Client: What is the target, and where does the binder sit?

Consultant: It is a plant Ptta/En/Spm transposase from Rosoideae, possibly just one domain. The modelled site spans helices and neighbouring loops. Every structure and outcome here is computed, not measured.

Client: The target sequence is: MDSEEENHATEDDLPSDEKKGRGPTLMSDIIHGRSKGARMEVTYNKKGQPIGLGGKRLATFIGVMARTTIPITYETWPAVKNSLKEMIWSMVQKSFIVDPRSKKDVLSSAGRKWKSFKSTLTTKYILKYKDRRSLLKKKPEEYEFITQPEWEAFVKSRLTPEFLEIHEDHSRRRALNEYDHRMSRKGYANLEEELVSRFLV

The starting binder, a nanobody, is: QVQLVESGGGLVQAGGTLKLSCAASGSTSGIVFMAWYRQAPGKQRELVASINIAGRIDYADSVKGRFTISKDNAENTLYLRMNSLKPEDTAVYYCKAEAFEDDGIEDYWGQGTQVTVSS

Here is the predicted structure of the unmutated complex.
């Protein structure tokens, strides 16, 4: 058994054999393109939204940049240091050919993805285990870029009585919204607006 | 793709110092996270120290104050300076990089370098 090979064989290296690329040219071409810093061009629709393969990869990259660059301990996106937001924009420009006028949209997307990431951490890794606090001490292995002090602070903020009370109320109102939707669409729309305003970002 | 080559391991007496290097080559512009891991005989691989793209550093509790991670971005080389080495630091040390590739993040590992600390 080759433990180093199995450690590198995360199934991500499998496709090199799937095409008749018999020489090292395929690997060389990939390496040279990436080493040269070849940037992926982004195409936009009439509304200025990224589309196609470039748009899809950009969206994924923005999510990666948001969660790896911005500490989860910031309470809100506006509170995040501008230097970190500029770093995200800089890395986007380094990897993609983007319209410079799209900076605001890119950073807005980063903020939404960062907030979504924090929500996922809360529901999947914290509240699911709120009654087994010892399981919360170690940060999730999946997100190793989160520092241990960062994780501890985040967990603490999500387990305050104030946060838990707001979360329980939000969950109860969501259940009522599903019930009201079955009974009346008008009631659903009004209740949804109230819940959104009640649970501010 | 990213290739990682570790060096600097060896045999050292307790209390000694070693400096590990991990040279990254290939498509390195997409690297967003680098780390040192170690695996002692009969144990699972564990994180020792890491640095993310924003420069935030994390250390395992067992090495805090003794080990220092740093990265030379111009040379694409990750370092681990290990001071006050203990026999329990004996392990194969691995370099890891996470890099954005096409549609996601891919993990890359070096082959490892042995560190042996004698009492």
């Amino acid at each position: 058994m080759d433990s180093e090979e199995e450690n590198h064989a995360t199934e991500d290296d499998l496709p090199s054999d799937e095409k008749k690329g018999r020489g090292p040219t395929l690997m060389s071409d990939i390496i040279h393109g990436r080493s040269k810093g070849a940037r992926m061009e982004v195409t936009y629709n009439k509304k200025g939204q990224p589309i196609g393969l470039g748009g899809k990869r950009l969206a994924t990259f923005i999510g990666v940049m948001a969660r790896t660059t911005i500490p989860i301990t910031y309470e809100t996106w506006p509170a995040v240091k501008n230097s970190l937001k500029e770093m995200i924009w800089s890395m986007v420009q380094k990897s993609f050919i983007v319209d410079p006028r799209s900076k605001k949209d890119v950073l807005s997307s980063a903020g939404r993805k960062w907030k979504s990431f924090k929500s996922t951490l809360t529901t999947k890794y914290i509240l699911k285990y709120k009654d087994r606090r010892s399981l919360l001490k170690k940060k999730p292995e999946e997100y190793e870029f989160i520092t241990q002090p960062e994780w501890e602070a985040f967990v603490k903020s999500r387990l305050t009585p104030e946060f838990l009370e707001i979360h329980e109320d939000h969950s109860r109102r969501r259940a009522l919204n599903e019930y009201d939707h079955r009974m009346s669409r008008k009631g659903y729309a009004n209740l949804e607006e109230e819940l959104v305003s009640r649970f501010l970002v | 793709q990213v290739q990682l080559v570790e060096s600097g391991g060896g045999l050292v007496q307790a209390g000694g110092t070693l400096k590990l290097s991990c040279a990254a080559s290939g498509s390195t512009s997409g690297i967003v996270f680098m780390a040192w891991y170690r695996q002692a005989p009969g144990k699972q691989r564990e994180l020792v120290a890491s640095i993310n793209i924003a420069g935030r550093i994390d250390y395992a509790d067992s090495v805090k104050g003794r080990f220092t991670i740093s990265k030379d971005n111009a040379e694409n080389t990750l370092y681990l300076r290990m001071n006050s080495l203990k026999p329990e630091d004996t392990a194969v040390y691995y370099c890891k990089a996470e890099a954005f590739e096409d549609d996601g993040i891919e993990d890359y590992w070096g082959q490892g370098t042995q560190v042996t600390v004698s009492s």

Consultant: Numbering runs sequentially along each chain, without an antibody scheme. Swaps are always in the binder, and each step is compared with the working design, the best so far.

Client: Take leucine in place of Val32 in CDR1 and asparagine in place of Ile53 in CDR2. The originals touch the target's Met65 and Met91, respectively. Is affinity gained or lost?

Consultant: Predicted affinity falls sharply, and no reliable pose emerges. Polar asparagine may suit methionine poorly, or leucine may crowd its neighbours.

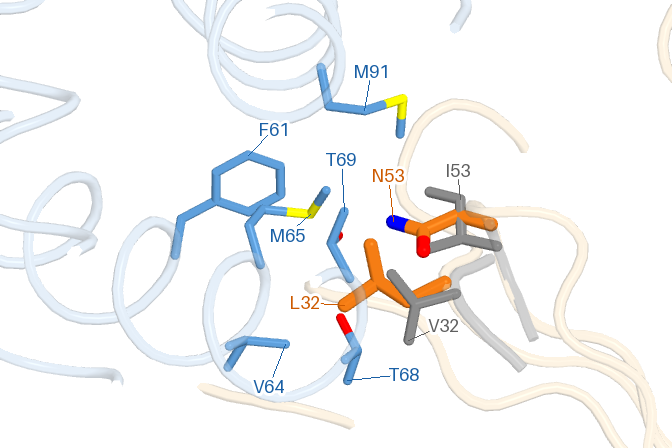
Leucine replaces Val32 and asparagine replaces Ile53 near the target's Met65 and Met91, with old side chains gray, new ones orange and target residues blue. Throughout, dashed lines are the polar contacts of just the one model drawn; the description keeps to bonds found in a majority of the models.

Client: In CDR3, Lys96 forms a salt bridge with the target's Glu144, while Glu106 has no steady partner. Do tyrosine in place of Lys96 and glutamine in place of Glu106 improve complementarity?

Consultant: No, modelled binding is far worse, with no dependable pose. The lost charge pair is the likelier cause, though neither swap is isolated.

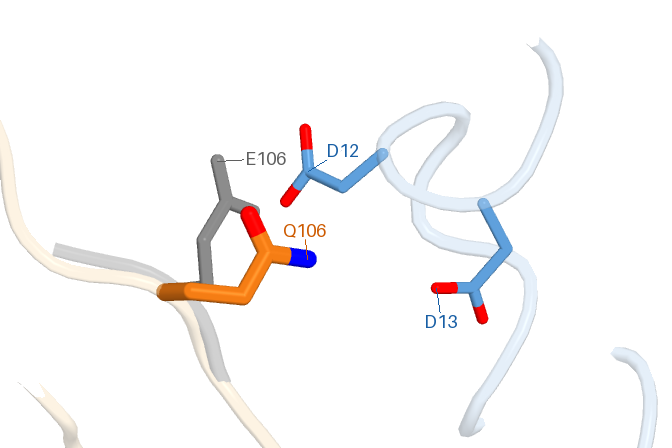
Glutamine replaces Glu106, overlaid on the earlier pose, with the target's Asp12 and Asp13.

Client: CDR3's Asp103 pairs with the target's Arg57. With asparagine in place of Asp103, is binding tightened or loosened?

Consultant: Greatly loosened, by the look of the prediction, and placement becomes uncertain. This starting design may depend on that charge.

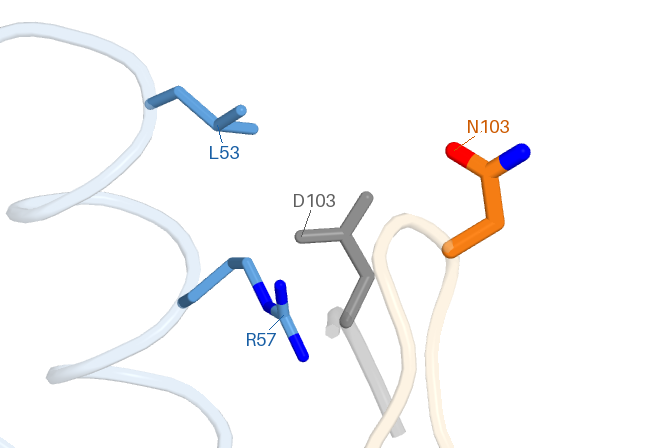
Asparagine replaces Asp103 near the target's Leu53 and Arg57.

Client: How does the binder fare with tryptophan in place of Arg56 and asparagine in place of Asp58, both in CDR2? Arg56 meets the target's Glu150, Pro71 and the Thr68 and Thr69 backbone; Asp58 meets its Lys139, Thr147 and Gln148 backbone.

Consultant: Far worse in prediction, without a trustworthy pose. Removing two salt bridges together probably explains it.

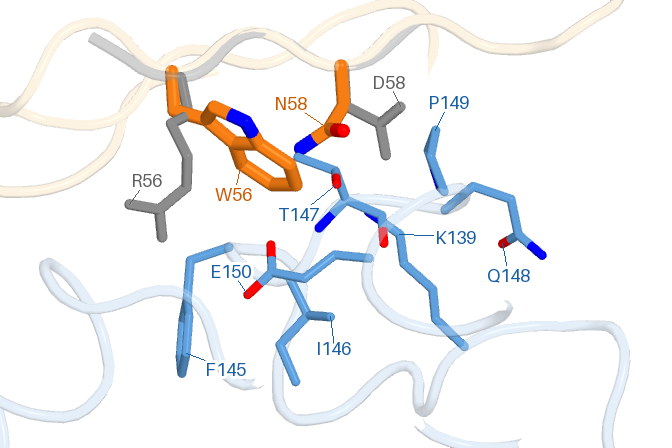
Tryptophan replaces Arg56 and asparagine replaces Asp58, overlaid on the earlier pose, with the target's Lys139 and Glu150.

Client: CDR3's Ile105 rests on the target's Val64. Could leucine in place of Ile105 cost some grip?

Consultant: No, the predicted grip tightens, and leucine joins the working design. It still touches Val64, but the pose shifts: the binder's Asn52 hydrogen-bonds to the target's Phe145 backbone, and Ile53 reaches the target's Thr69. Leucine's different branching may let the binder settle better.

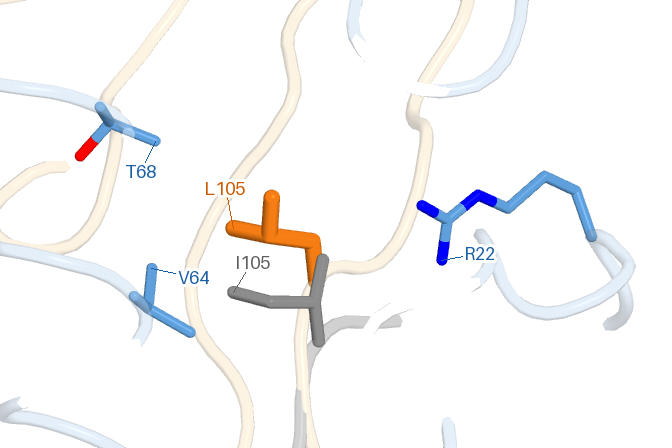
Leucine replaces Ile105 near the target's Val64 and Thr68.

Client: Does tyrosine in place of Asp58, the partner of the target's Lys139, Thr147 and Gln148, gain or lose affinity?

Consultant: It loses much of its predicted affinity. Tyrosine lies against Thr147 and Pro149, the pose moves, and the previous step's new contacts disappear. Ring packing apparently cannot replace the salt bridge and backbone hydrogen bond.

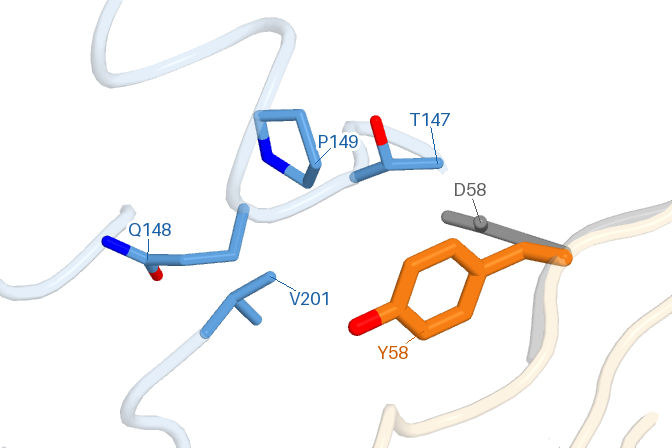
Tyrosine replaces Asp58 near the target's Thr147 and Pro149, with the old binder overlaid on the new pose.

Client: In CDR2, Asn52 bonds to the target's Phe145 backbone, and Ile53 touches its Thr68, Thr69 and Met91. Do isoleucine in place of Asn52 and valine in place of Ile53 improve the fit?

Consultant: No, computed binding worsens greatly. Isoleucine touches Phe145 without the hydrogen bond, and the shorter valine keeps only Met91. Either loss could matter.

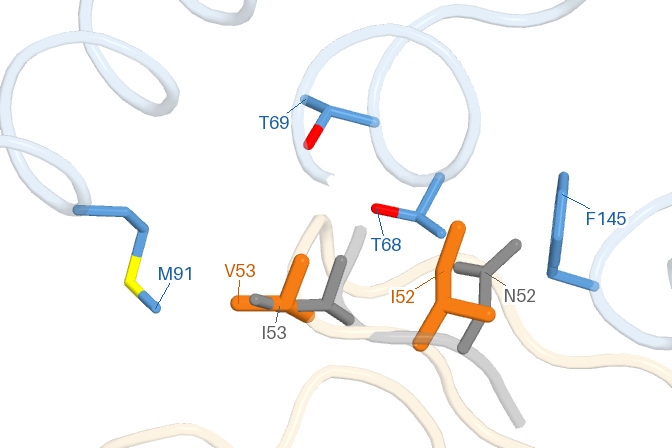
Isoleucine replaces Asn52 and valine replaces Ile53 near the target's Thr68, Thr69, Met91 and Phe145.

Client: CDR1's Phe33 lies against the target's Glu144 and Phe145; CDR3's Gly104 grazes its Thr60. Do glutamine in place of Phe33 and asparagine in place of Gly104 tighten or loosen binding?

Consultant: They loosen it greatly in the model, leaving no convincing pose. Lost aromatic packing or lost glycine flexibility could be responsible.

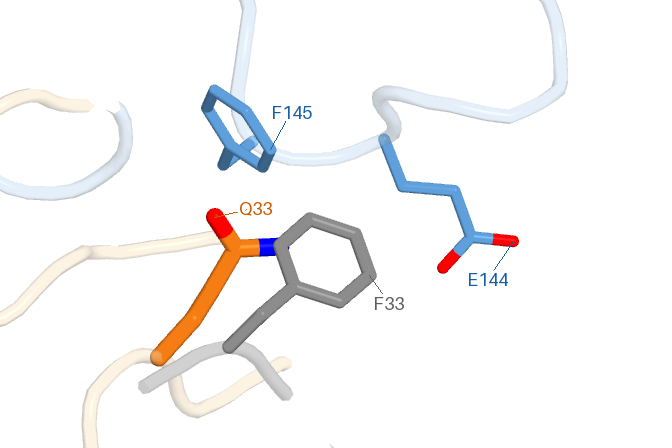
Glutamine replaces Phe33 near the target's Glu144 and Phe145.

Client: How do leucine in place of Phe100 and leucine in place of Tyr108 fare? In CDR3, Phe100 covers the target's Thr60, Phe61 and Val64, while Tyr108 has no lasting contact.

Consultant: Far worse, as predicted binding goes, with no settled pose. Leucine may cover that patch too thinly, though the Tyr108 swap could contribute.

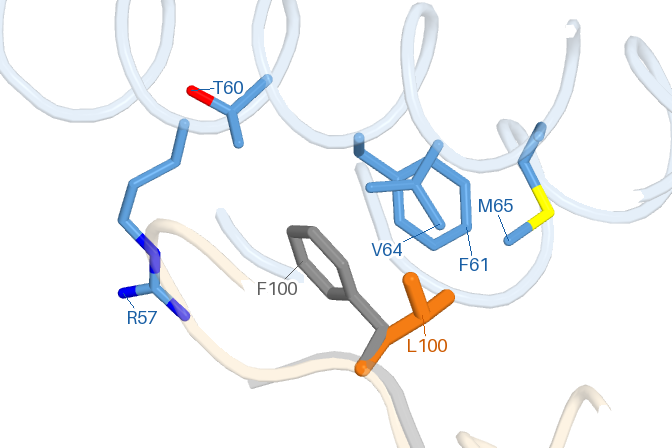
Leucine replaces Phe100, overlaid on the earlier pose, with the target's Thr60, Phe61 and Val64.

Client: CDR1's Gly30 has no steady contact, and CDR2's Ala54 brushes the target's Thr69, Leu84 and Met87. Could leucine in place of Gly30 and glycine in place of Ala54 cost grip?

Consultant: No, the modelled grip tightens, and both are kept. The pose shifts, with leucine skimming the target's Phe61 and Ser95, and glycine its Thr68, Thr69 and Met87. Such light contacts don't explain the gain.

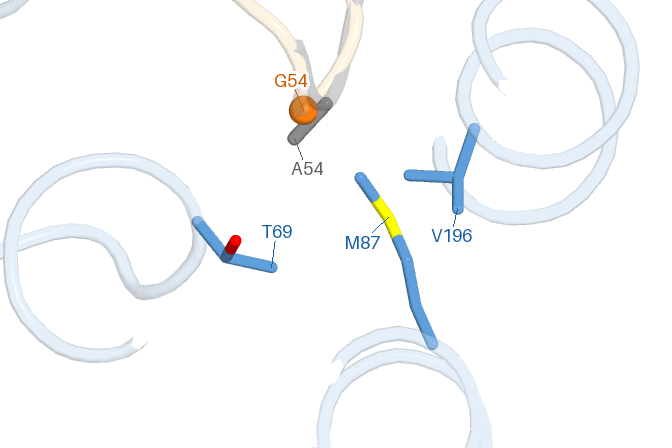
Glycine replaces Ala54 near the target's Thr69 and Met87, with the old binder overlaid on the new pose.

Client: CDR1's Ser29 grazes the target's Met91, and CDR3's Glu98 sits near its Glu144. With aspartate in place of Ser29 and leucine in place of Glu98, does affinity rise or fall?

Consultant: Predicted affinity rises, and both enter the working design. Each only brushes the same neighbour. Relief of repulsion between the glutamates is plausible but not isolated, and the binder's Asp107 now approaches Glu144.

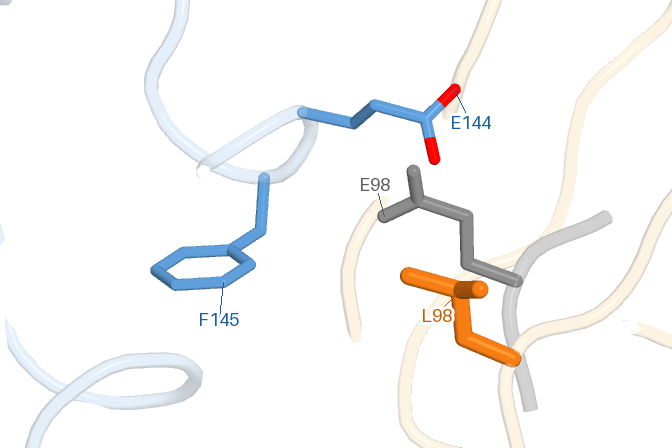
Leucine replaces Glu98 near the target's Glu144 and Phe145.

Client: Do leucine in place of Asp29 and tyrosine in place of Arg56 improve complementarity? Asp29 skims the target's Met91; Arg56 holds its Thr69 backbone, Pro71 and Glu150.

Consultant: No, predicted binding worsens. In a shifted pose, leucine grazes the target's Ser95 and tyrosine keeps only Pro71. Losing arginine's polar contacts is the likelier cause.

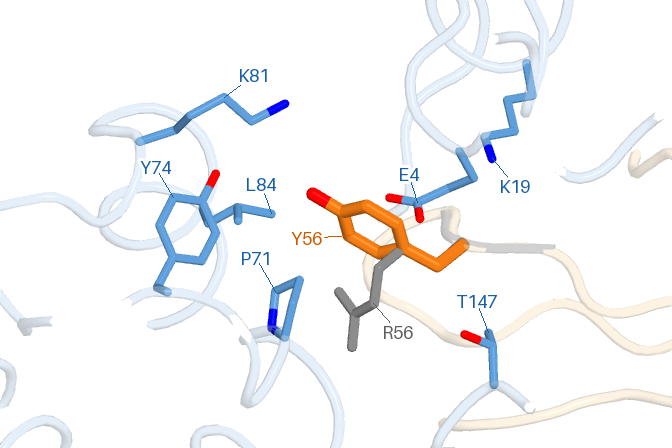
Tyrosine replaces Arg56 near the target's Pro71, with the old binder overlaid on the new pose.

Client: With histidine in place of Asp58, which still holds the target's Lys139, Thr147 and Gln148, is binding tighter or looser?

Consultant: Much looser, the prediction suggests. Like tyrosine, histidine touches Thr147 and Pro149 but loses the salt bridge and hydrogen bond. This spot seems to want a small acid.

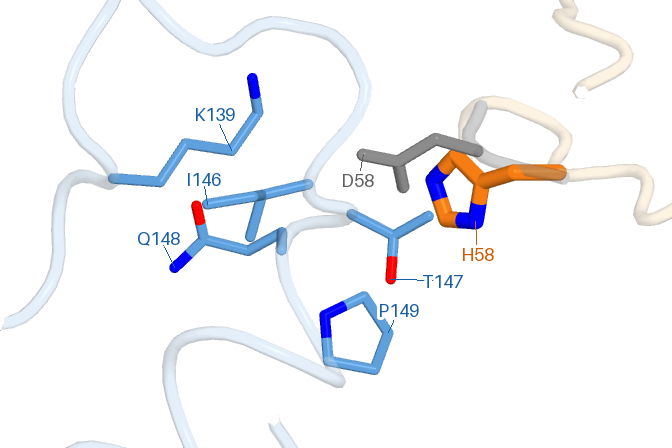
Histidine replaces Asp58 near the target's Lys139, Thr147 and Pro149.

Client: How do tyrosine in place of Phe100 and asparagine in place of Asp103 fare? Phe100 covers the target's Thr60, Phe61 and Val64; Asp103 now only grazes Thr60.

Consultant: About equally in prediction, so neither is kept. Tyrosine covers the target's Phe61, Val64 and Met65, and asparagine touches its Arg57 and Thr60. Asparagine may be tolerated now because Asp103 no longer makes its salt bridge, though tyrosine could be compensating.

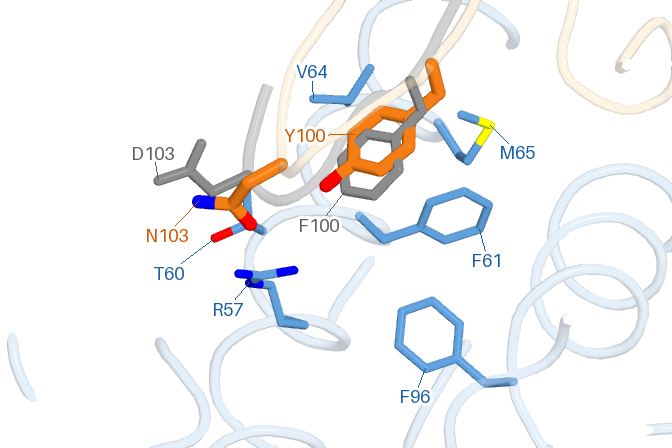
Tyrosine replaces Phe100 and asparagine replaces Asp103 near the target's Arg57, Thr60, Phe61 and Val64.

Client: Could phenylalanine in place of Leu105, which rests on the target's Val64, cost grip?

Consultant: Yes, the computed grip loosens greatly, although the ring keeps Val64 and adds the target's Phe145. The contacts don't explain this; the ring may be too bulky.

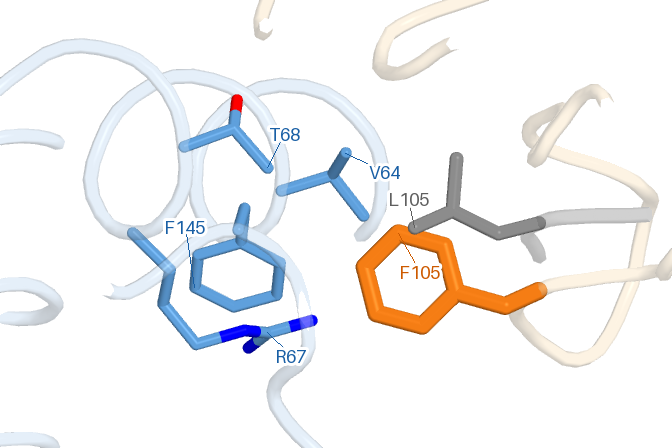
Phenylalanine replaces Leu105 near the target's Val64 and Phe145.

Client: Asn52 touches the target's Phe145 and bonds to its backbone. Does arginine in place of Asn52 gain or lose affinity?

Consultant: It loses predicted affinity. Arginine keeps Phe145 and adds the target's Thr68 and Glu150, but the binder's Arg56 loses Glu150 and its bond to Thr69. The two arginines probably compete.

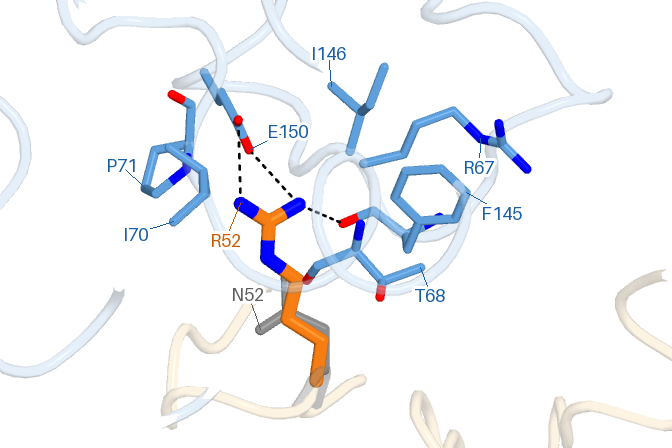
Arginine replaces Asn52 near the target's Thr68, Phe145 and Glu150.

Client: Which design is best overall?

Consultant: The one carrying Asp29, Leu30, Gly54, Leu98 and Leu105, predicted to bind far better than the start, with a confidently modelled interface. Its sequence is: QVQLVESGGGLVQAGGTLKLSCAASGSTDLIVFMAWYRQAPGKQRELVASINIGGRIDYADSVKGRFTISKDNAENTLYLRMNSLKPEDTAVYYCKALAFEDDGLEDYWGQGTQVTVSS

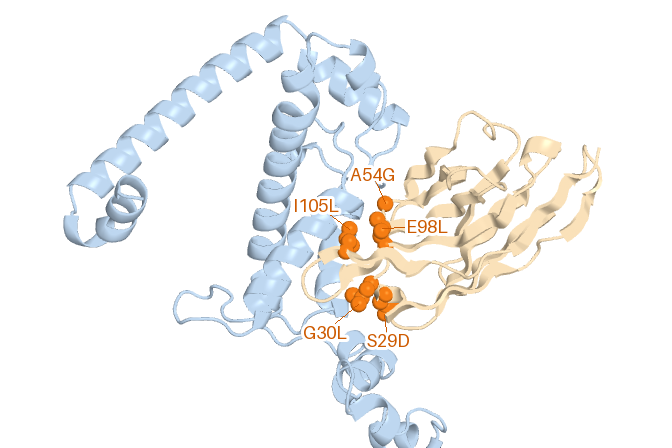
The final complex shows the target pale blue, the binder pale orange and side chains differing from the start as orange spheres.

Client: What does this target want from a binder?

Consultant: The predictions favor matched charges: the binder's Asp58 against the target's Lys139, Arg56 against Glu150, Lys96 against Glu144 and Asp102 against Arg57. They favor aromatic rings at binder positions 33 and 100, leucine at 105 against the target's Val64, isoleucine at 53 against its Met91, and a small hydrogen-bonding residue at 52 for its Phe145 backbone. The evidence for positions 33, 53, 56, 96 and 100 comes from paired swaps, and for 102 from contacts alone.

They argue against rings at 58 or 105, a second arginine at 52 and, more tentatively, an acid at 98 beside the target's Glu144. Extra contacts alone do not ensure better predicted binding.